# Editing a nanobody against an XRE family transcriptional regulator

Target, an XRE family transcriptional regulator (possibly one domain of it): MDKDLAHRNILSRFYQALDDLIAKKIIRGVNTYCRLYGIDRRNLTKQREDLSRSIFDVSWLVPLVSVYNISATWLLTGTGEMYT

Starting nanobody, numbered sequentially along the chain: QVQLVESGGGSVQPGESLRLSCQASGRPVSSFPVAWYRQAPGKQRELVARIGLLGGTSYGDSAWGRFTISRDNTRNTVYLQMTSLNVEDTAVYYCNGLVPSEDDLSELTDYWGRGTQVTVSS

The predicted pose of the binder on its target:
């Protein structure tokens, strides 16, 4: 598996899920997610601007799965539904 | 209703360490994110460190690599361990809690302590 492609695809799905939570008004915005879960908003923004960067922290995924019912399988592989 | 009380501030020399405490009451400190902010004279308040609901931490530029935020649920307290202090760390340090409503988790209220002074001088 191409590690650069897998990395970019996982990050793309992370931002897609985050955007969906915001669109559904489950959270107010990216800053709210960062404040709730102790994430550096600047790093989250920089990583979004260039998915090939390596400033991503795998812990950014955890609240999506454990709190917001985003599928871990979908996040990691792209298969199945976004929500469980 | 949440109350936050900071302590542990004081005067130290450059290069020394200091540990600040933020004791919460009203709600478990594990039930809301906690952050340390600081404000030096003539400057805007800035983020120093944050600890989130699931234990994730993040740091402002001024704190990176030198400060550590931690949470002790048995004492209902959040700490800021500060090392390698310099004169530019002189400020009032404030504890902040971002508390979700029990009825609506998207409804968030900021609670602030009164602050504790940290002075670094030779």
């Amino acid at each position: 598996m191409d590690k650069d492609l897998a990395h970019r695809n996982i990050l793309s799905r992370f931002y897609q899920a985050l955007d969906d939570l915001i669109a559904k008004k489950i959270i107010r915005g990216v800053n709210t997610y960062c404040r709730l879960y102790g994430i550096d908003r600047r790093n989250l923004t920089k990583q979004r601007e260039d998915l090939s960067r390596s400033i991503f922290d795998v812990s950014w995924l955890v609240p999506l799965v454990s709190v917001y019912n985003i599928s871990a399988t979908w996040l990691l592989t792209g298969t199945g539904e976004m929500y469980t | 209703q949440v109350q936050l009380v900071e302590s542990g501030g004081g005067s130290v020399q450059p290069g020394e360490s200091l540990r600040l405490s933020c004791q919460a009451s009203g709600r478990p400190v594990s039930s809301f994110p906690v952050a340390w902010y600081r404000q030096a004279p003539g400057k805007q308040r800035e983020l120093v460190a944050r600890i989130g609901l699931l234990g994730g931490t993040s740091y402002g530029d001024s704190a990176w690599g030198r400060f550590t935020i931690s949470r002790d649920n048995t004492r209902n307290t959040v700490y800021l361990q500060m090392t390698s202090l310099n004169v530019e760390d002189t400020a009032v340090y404030y504890c902040n809690g971002l508390v979700p409503s029990e009825d609506d988790l998207s409804e968030l209220t900021d609670y602030w302590g009164r602050g504790t002074q940290v002075t670094v001088s030779s």

Every structure and binding outcome described here was predicted by a model, not measured.

## Step 1: Leu53 to Thr and Leu98 to Asp

Changing the binder's Leu53 to Thr and Leu98 to Asp made predicted binding much weaker than that of the starting design, which remained the reference. Leu53 had rested against target Tyr37, and Leu98 against target Arg35. An aspartate might seem a natural partner for that arginine, but the variant could not be placed reliably, perhaps because both edits removed nonpolar surface.

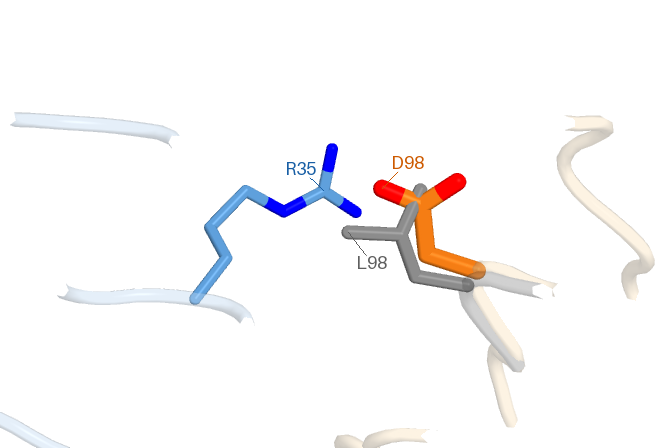
Leu98 to Asp overlaid on the reference pose, with the old side chain gray, the new one orange and target Arg35 blue. Each close-up shows one of several predicted models, with close polar atoms joined by dashes; some don't hold up in repeat predictions, and the text doesn't count them.

## Step 2: Gly52 to Pro and Gly56 to Ala

With Gly52 to Pro and Gly56 to Ala, the design scored far below the reference. Both CDR2 glycines had grazed the target around Tyr37 and Gly38, and no dependable complex emerged without them. Glycine allows backbone shapes that other residues resist, so the loop may have been distorted.

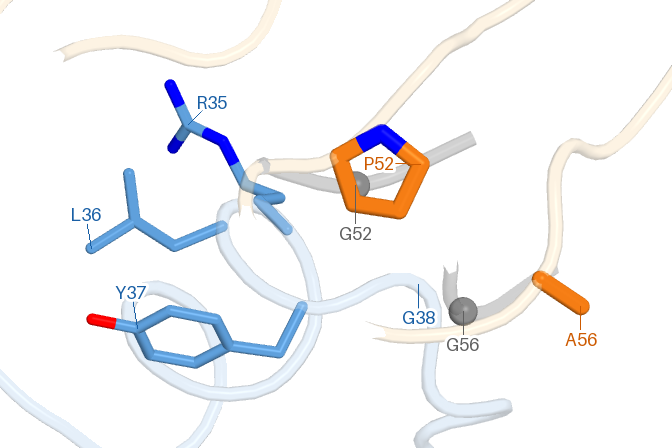
Gly52 to Pro and Gly56 to Ala beside target residues Arg35 through Gly38.

## Step 3: Gly52 to Tyr and Thr57 to Tyr

Gly52 to Tyr with Thr57 to Tyr underperformed in silico. Tyr52 lay against target Tyr37 and Gly38, while Tyr57 found no lasting partner. The binder shifted: its Ser106 and Leu108 gained contacts, but its Pro33 and Arg50 lost touch with target Arg35. New contacts can come at the expense of existing ones.

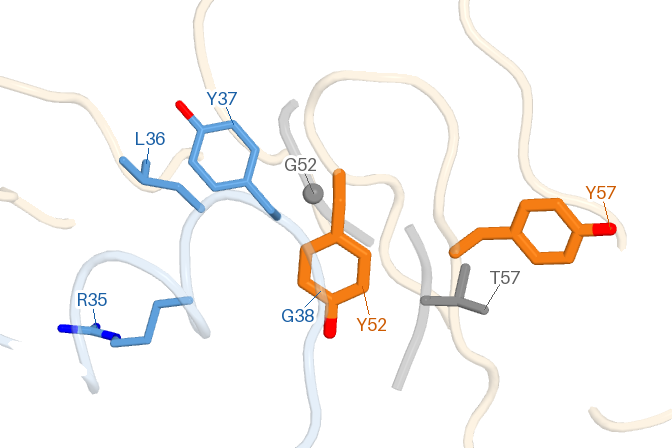
Gly52 to Tyr and Thr57 to Tyr, with target residues Arg35 through Gly38.

## Step 4: Asn96 to Gly and Leu98 to Gly

Computed binding went down sharply with Asn96 to Gly and Leu98 to Gly. These CDR3 residues had both held target Arg35, the first by a hydrogen bond and the second by packing. Glycine has no side chain for either job, which may explain why the binder's position became uncertain.

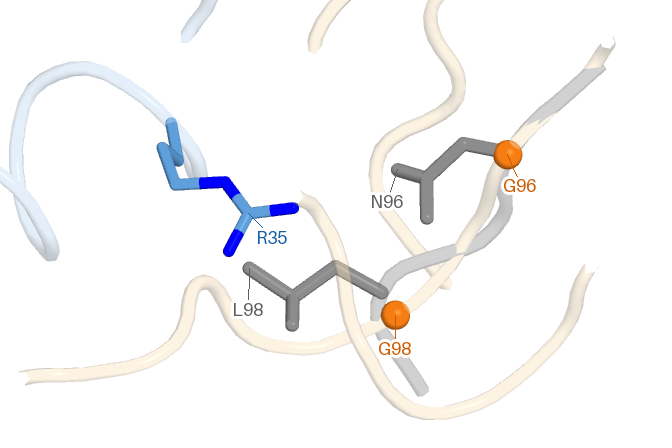
Asn96 to Gly and Leu98 to Gly, superimposed on the reference pose near target Arg35.

## Step 5: Pro33 to Trp and Thr57 to Ser

The pairing of Pro33 to Trp and Thr57 to Ser was predicted to be strongly deleterious. Pro33, in CDR1, had nestled against target Arg35 and Leu36, whereas Thr57 only brushed target Gly38. No clear binding mode remained, possibly because tryptophan was too bulky for the proline's place.

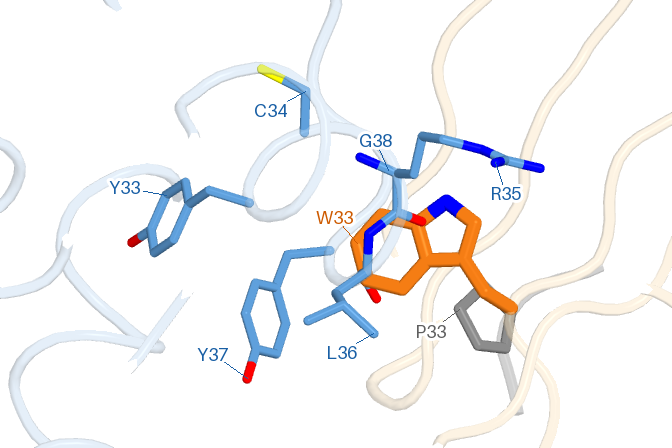
Pro33 to Trp laid onto the reference pose, with target residues Tyr33 through Gly38.

## Step 6: Leu98 to Phe and Ser106 to Val

Leu98 to Phe with Ser106 to Val outperformed the starting design in silico and became the reference. Phe98 kept the contact with target Arg35. Val106 preserved a backbone hydrogen bond to target Arg28 and added packing against it. Arginine offers a flat charged group and a hydrocarbon stem, which suit aromatic and aliphatic neighbours, so either edit could have helped.

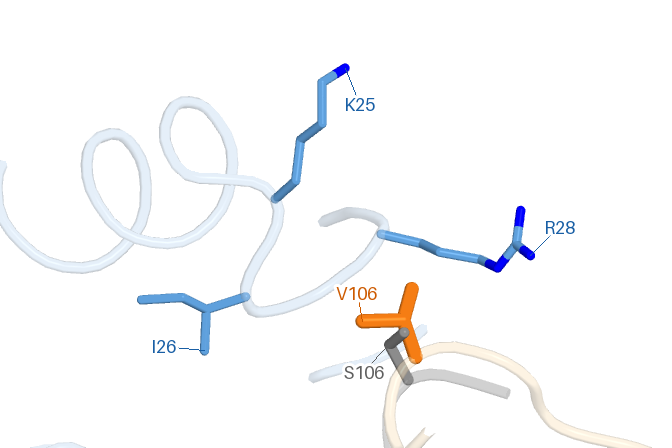
Ser106 to Val beside target Lys25, Ile26 and Arg28.

## Step 7: Gly56 to Phe and Val106 to Tyr

Predicted binding was stronger after Gly56 to Phe and Val106 to Tyr, and both edits were carried forward. Where glycine had hardly met the target, Phe56 reached Ser59 and Val62 on a target helix. Tyr106 kept the backbone hydrogen bond and spread across the target loop of Lys25, Ile26, Ile27 and Arg28. Both rings plausibly covered nonpolar surface that the smaller residues had left exposed.

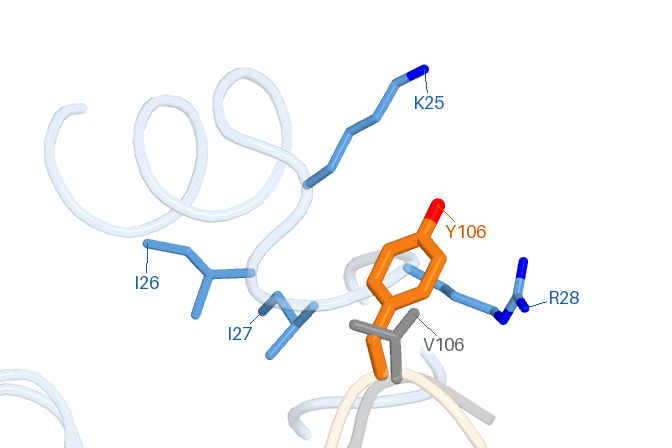
Val106 to Tyr with target residues Lys25 through Arg28.

## Step 8: Arg50 to Lys and Gly52 to Gln

The variant carrying Arg50 to Lys and Gly52 to Gln scored far below the new reference. Arg50 had touched target Gly38 and Arg35, despite sharing the latter's charge. Lysine retained that charge, and glutamine added bulk near the target's Leu36 through Gly38. The modelled complex was too uncertain to show which mattered.

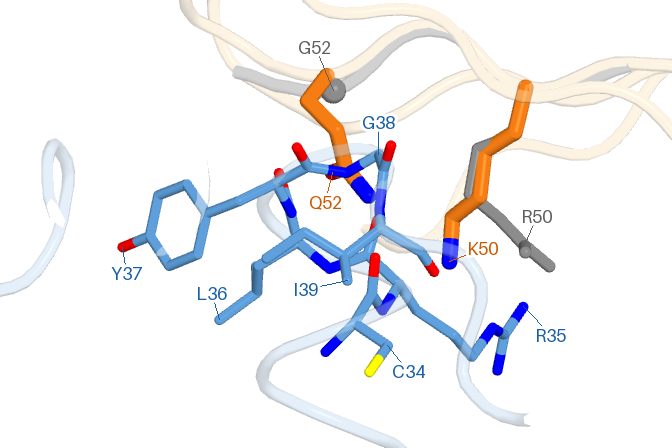
Arg50 to Lys and Gly52 to Gln on the reference pose, with target residues Cys34 through Ile39.

## Step 9: Gly52 to Tyr and Asp110 to Glu

Gly52 to Tyr and Asp110 to Glu sent computed binding steeply down. Asp110 had formed a salt bridge with target Arg35, and the variant had no convincing placement. Glutamate's extra length might have spoiled that bridge, but the tyrosine could equally have been responsible.

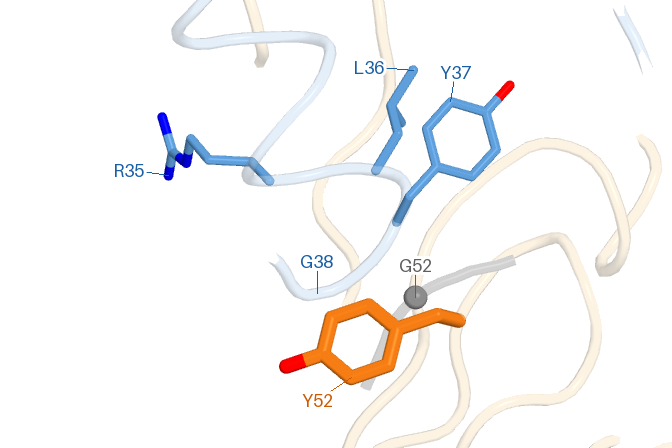
Gly52 to Tyr next to target residues Arg35 through Gly38.

## Step 10: Thr57 to Val and Phe98 to Thr

After Thr57 to Val and Phe98 to Thr, predicted binding was weaker. Val57, like threonine, only skimmed target Gly38. Thr98 traded the ring's packing against target Thr32 and Arg35 for a hydrogen bond to that arginine. Meanwhile binder Asn96 and Tyr106 lost their own hydrogen bonds, suggesting that the ring had helped to seat CDR3.

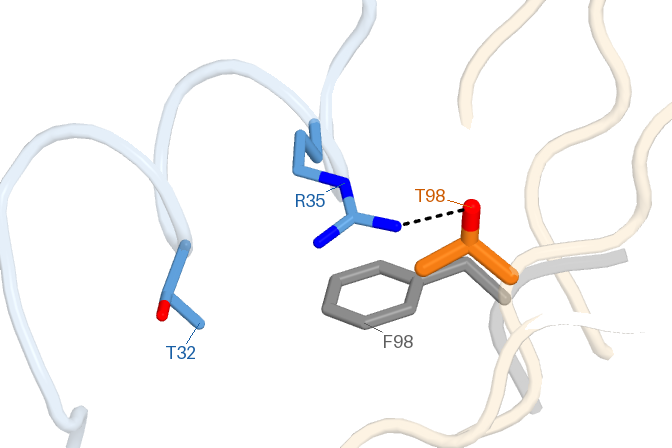
Phe98 to Thr beside target Thr32 and Arg35.

## Step 11: Gly52 to Tyr and Leu53 to Ala

Combining Gly52 to Tyr with Leu53 to Ala was predicted to be highly deleterious. Leu53 had leaned on target Tyr37 and shared a main-chain hydrogen bond with target Leu36. Alanine could in principle keep that bond, so lost packing or crowding by Tyr52 seemed likelier reasons why no trustworthy complex appeared.

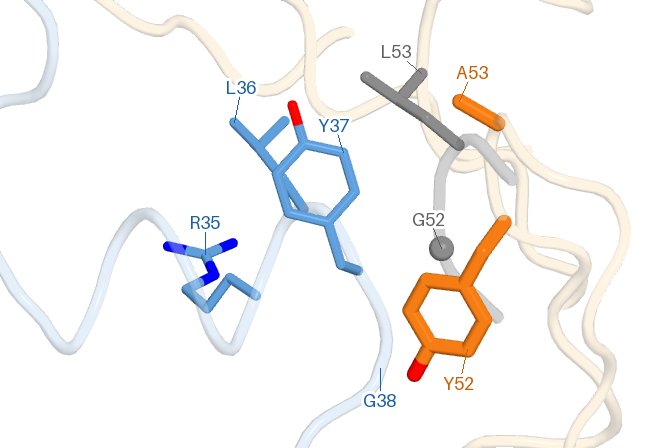
Gly52 to Tyr and Leu53 to Ala, with target residues Arg35 through Gly38.

## Step 12: Phe56 to Gly and Tyr106 to Asp

With Phe56 to Gly and Tyr106 to Asp, the binder underperformed badly in silico. Gly56 no longer reached target Ser59 and Val62, and Asp106 retained only the backbone hydrogen bond to target Arg28, forming no salt bridge. Mirroring step 7, this pointed to the value of one or both rings.

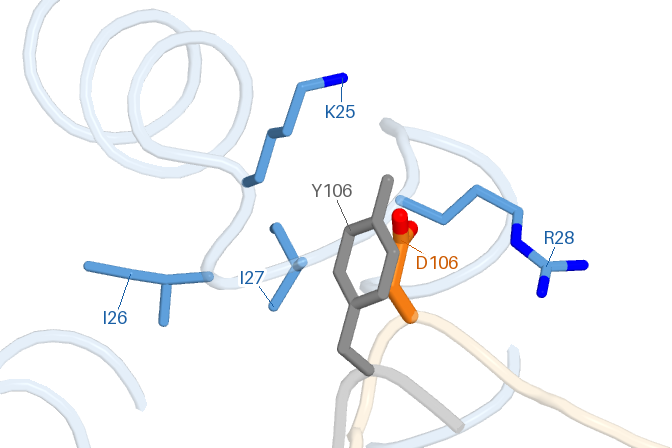
Tyr106 to Asp alongside target residues Lys25 through Arg28.

## Step 13: Pro33 to Phe and Ser58 to Arg

Pro33 to Phe and Ser58 to Arg left predicted binding far weaker. Ser58 had touched target Asp40, yet offering that acid a positive partner yielded no reliable arrangement. As in step 5, a large ring replacing Pro33 may have crowded target Arg35 and Leu36.

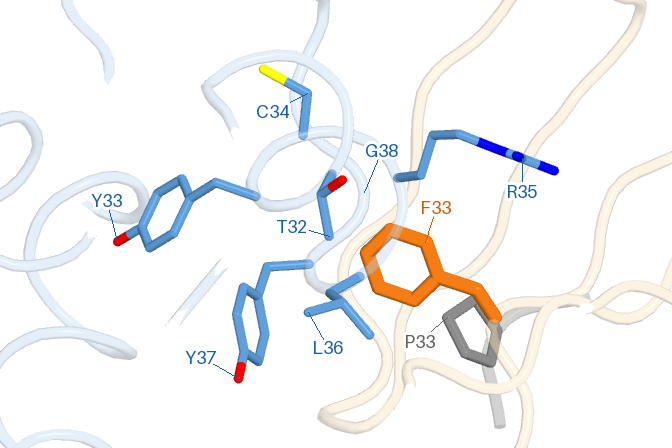
Pro33 to Phe overlaid on the reference pose, with target residues Thr32 through Gly38.

## Step 14: Tyr59 to Phe and Tyr106 to Pro

Editing the binder's Tyr59 to Phe and Tyr106 to Pro drove computed binding far down. Binder position 59 stayed peripheral, but Pro106 made no persistent contact with the target. Proline lacks both an aromatic ring and a backbone amide hydrogen, making it the likelier cause. Binder Ser58 and Phe98 also lost contact with target Asp40 and Thr32, respectively.

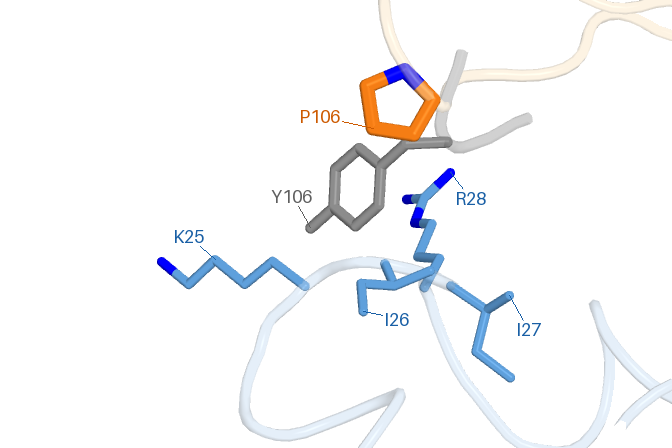
Tyr106 to Pro with target residues Lys25 through Arg28.

## Step 15: Leu105 to Ala and Asp110 to Gly

Leu105 to Ala with Asp110 to Gly scored far below the reference. Leu105 had made only glancing contact with target Tyr37, Val67 and Tyr68. Removing Asp110's salt bridge to target Arg35 was therefore the more plausible reason that the binder lacked a well-defined position.

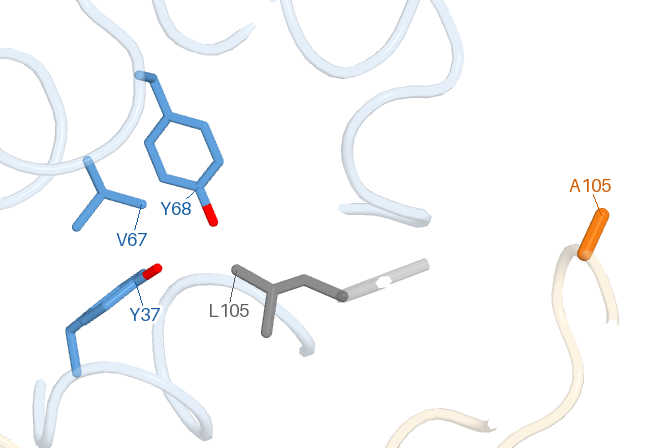
Leu105 to Ala on the reference pose, near target Tyr37, Val67 and Tyr68.

## Step 16: Asn96 to Asp and Tyr106 to Asp

Together, Asn96 to Asp and Tyr106 to Asp were predicted to be severely deleterious. Asp96 turned a hydrogen bond with target Arg35 into a salt bridge. However, Asp106 gave up the packing along the target's Lys25 through Arg28, and binder Phe98 parted from target Thr32. Those losses may have masked a useful edit.

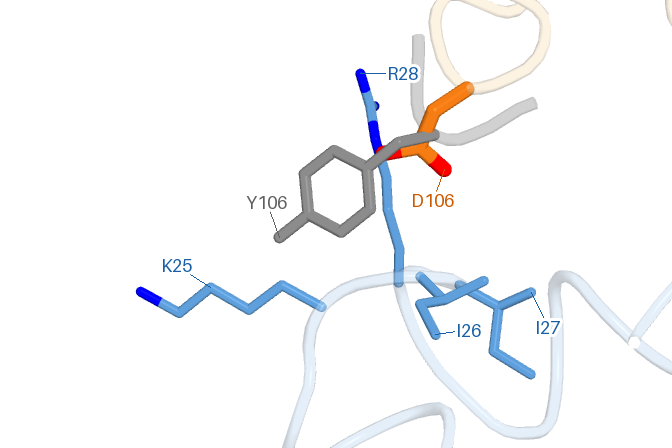
Tyr106 to Asp beside target Lys25, Ile26, Ile27 and Arg28.

## Step 17: Gly52 to Val and Phe56 to Ser

Computed binding fell greatly with Gly52 to Val and Phe56 to Ser. Serine removed the ring that had covered target Ser59 and Val62, while valine put a branched side chain near the target's Leu36 through Gly38. Either could explain the absence of a credible complex.

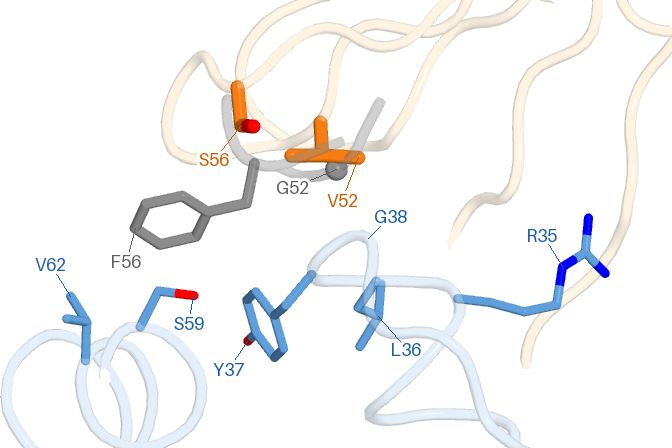
Gly52 to Val and Phe56 to Ser, with target Arg35 through Gly38, Ser59 and Val62.

## Step 18: Arg50 to Gln and Asn96 to Asp

Arg50 to Gln with Asn96 to Asp scored above the reference and replaced it. Gln50 removed a positive charge near target Arg35, stayed against target Gly38 and hydrogen-bonded to the backbone of target Ile39. Asp96 again formed its salt bridge, now with Tyr106 intact, and binder Leu105 gained contact with target Leu36. Both edits probably made the surroundings of Arg35 more electrostatically favorable.

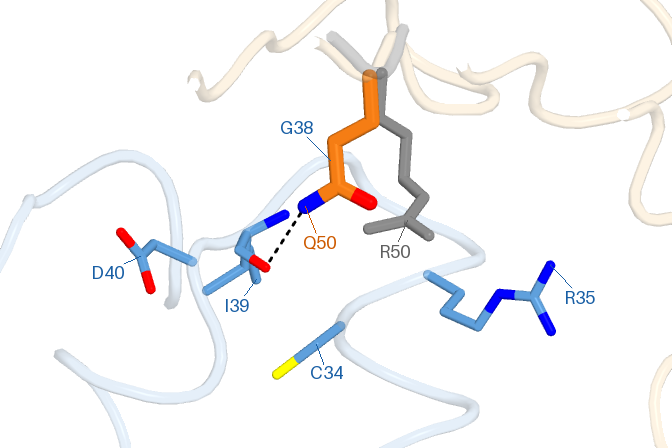
Arg50 to Gln among target Cys34, Arg35, Gly38, Ile39 and Asp40.

## Step 19: Gln50 to Arg and Phe98 to Gly

Predicted binding was much weaker with Gln50 to Arg and Phe98 to Gly, so neither was kept. The pair restored the like charge near target Arg35 and removed the ring that had lain against it and target Thr32. Both changes may have contributed to leaving the binder's placement unresolved.

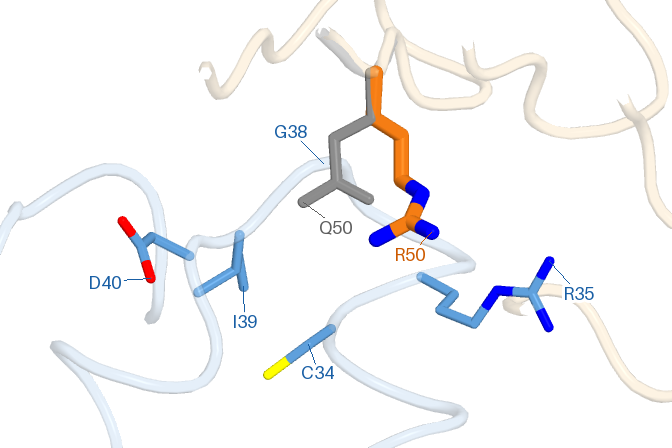
Gln50 to Arg laid onto the reference pose, with target Cys34, Arg35 and Gly38 through Asp40.

## The final design and what the target wants

The best design came from step 18 and scored far above the start, with a confidently predicted interface. It carried Arg50 to Gln, Gly56 to Phe, Asn96 to Asp, Leu98 to Phe and Ser106 to Tyr.

Final sequence: QVQLVESGGGSVQPGESLRLSCQASGRPVSSFPVAWYRQAPGKQRELVAQIGLLGFTSYGDSAWGRFTISRDNTRNTVYLQMTSLNVEDTAVYYCDGFVPSEDDLYELTDYWGRGTQVTVSS

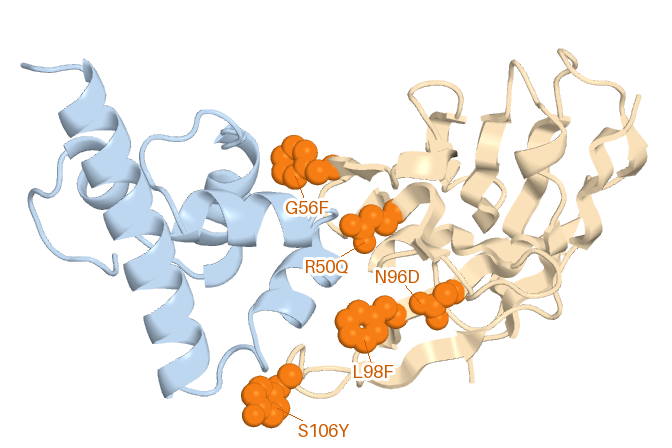
The final complex, with the target pale blue, the binder pale orange and side chains that differ from the start as orange spheres.

The predictions favored a binder built around target Arg35, with Asp96 and Asp110 supplying salt bridges, Phe98 and compact Pro33 supplying packing, and neutral Gln50 nearby. They also favored aromatic rings at two other patches: Tyr106 on the target's Lys25 through Arg28 loop, and Phe56 on target Ser59 and Val62. Binder leucines 53, 54, 105 and 108 covered target Leu36, Tyr37 and Pro63, while binder Asp61 and Glu107 paired with target Arg42 and Arg28, respectively.

Because edits always came in pairs, preferences at single positions remained inferences. Within that limit, the predictions argued against replacing the binder's Gly52 or Asp110, putting a large ring at 33, shrinking 53 or 98, keeping a positive charge at 50, or giving up the rings at 56 and 106. Acidic residues were not favored simply for lying near an arginine: the best design gained one where a polar contact already existed, and kept large side chains where the target offered packing.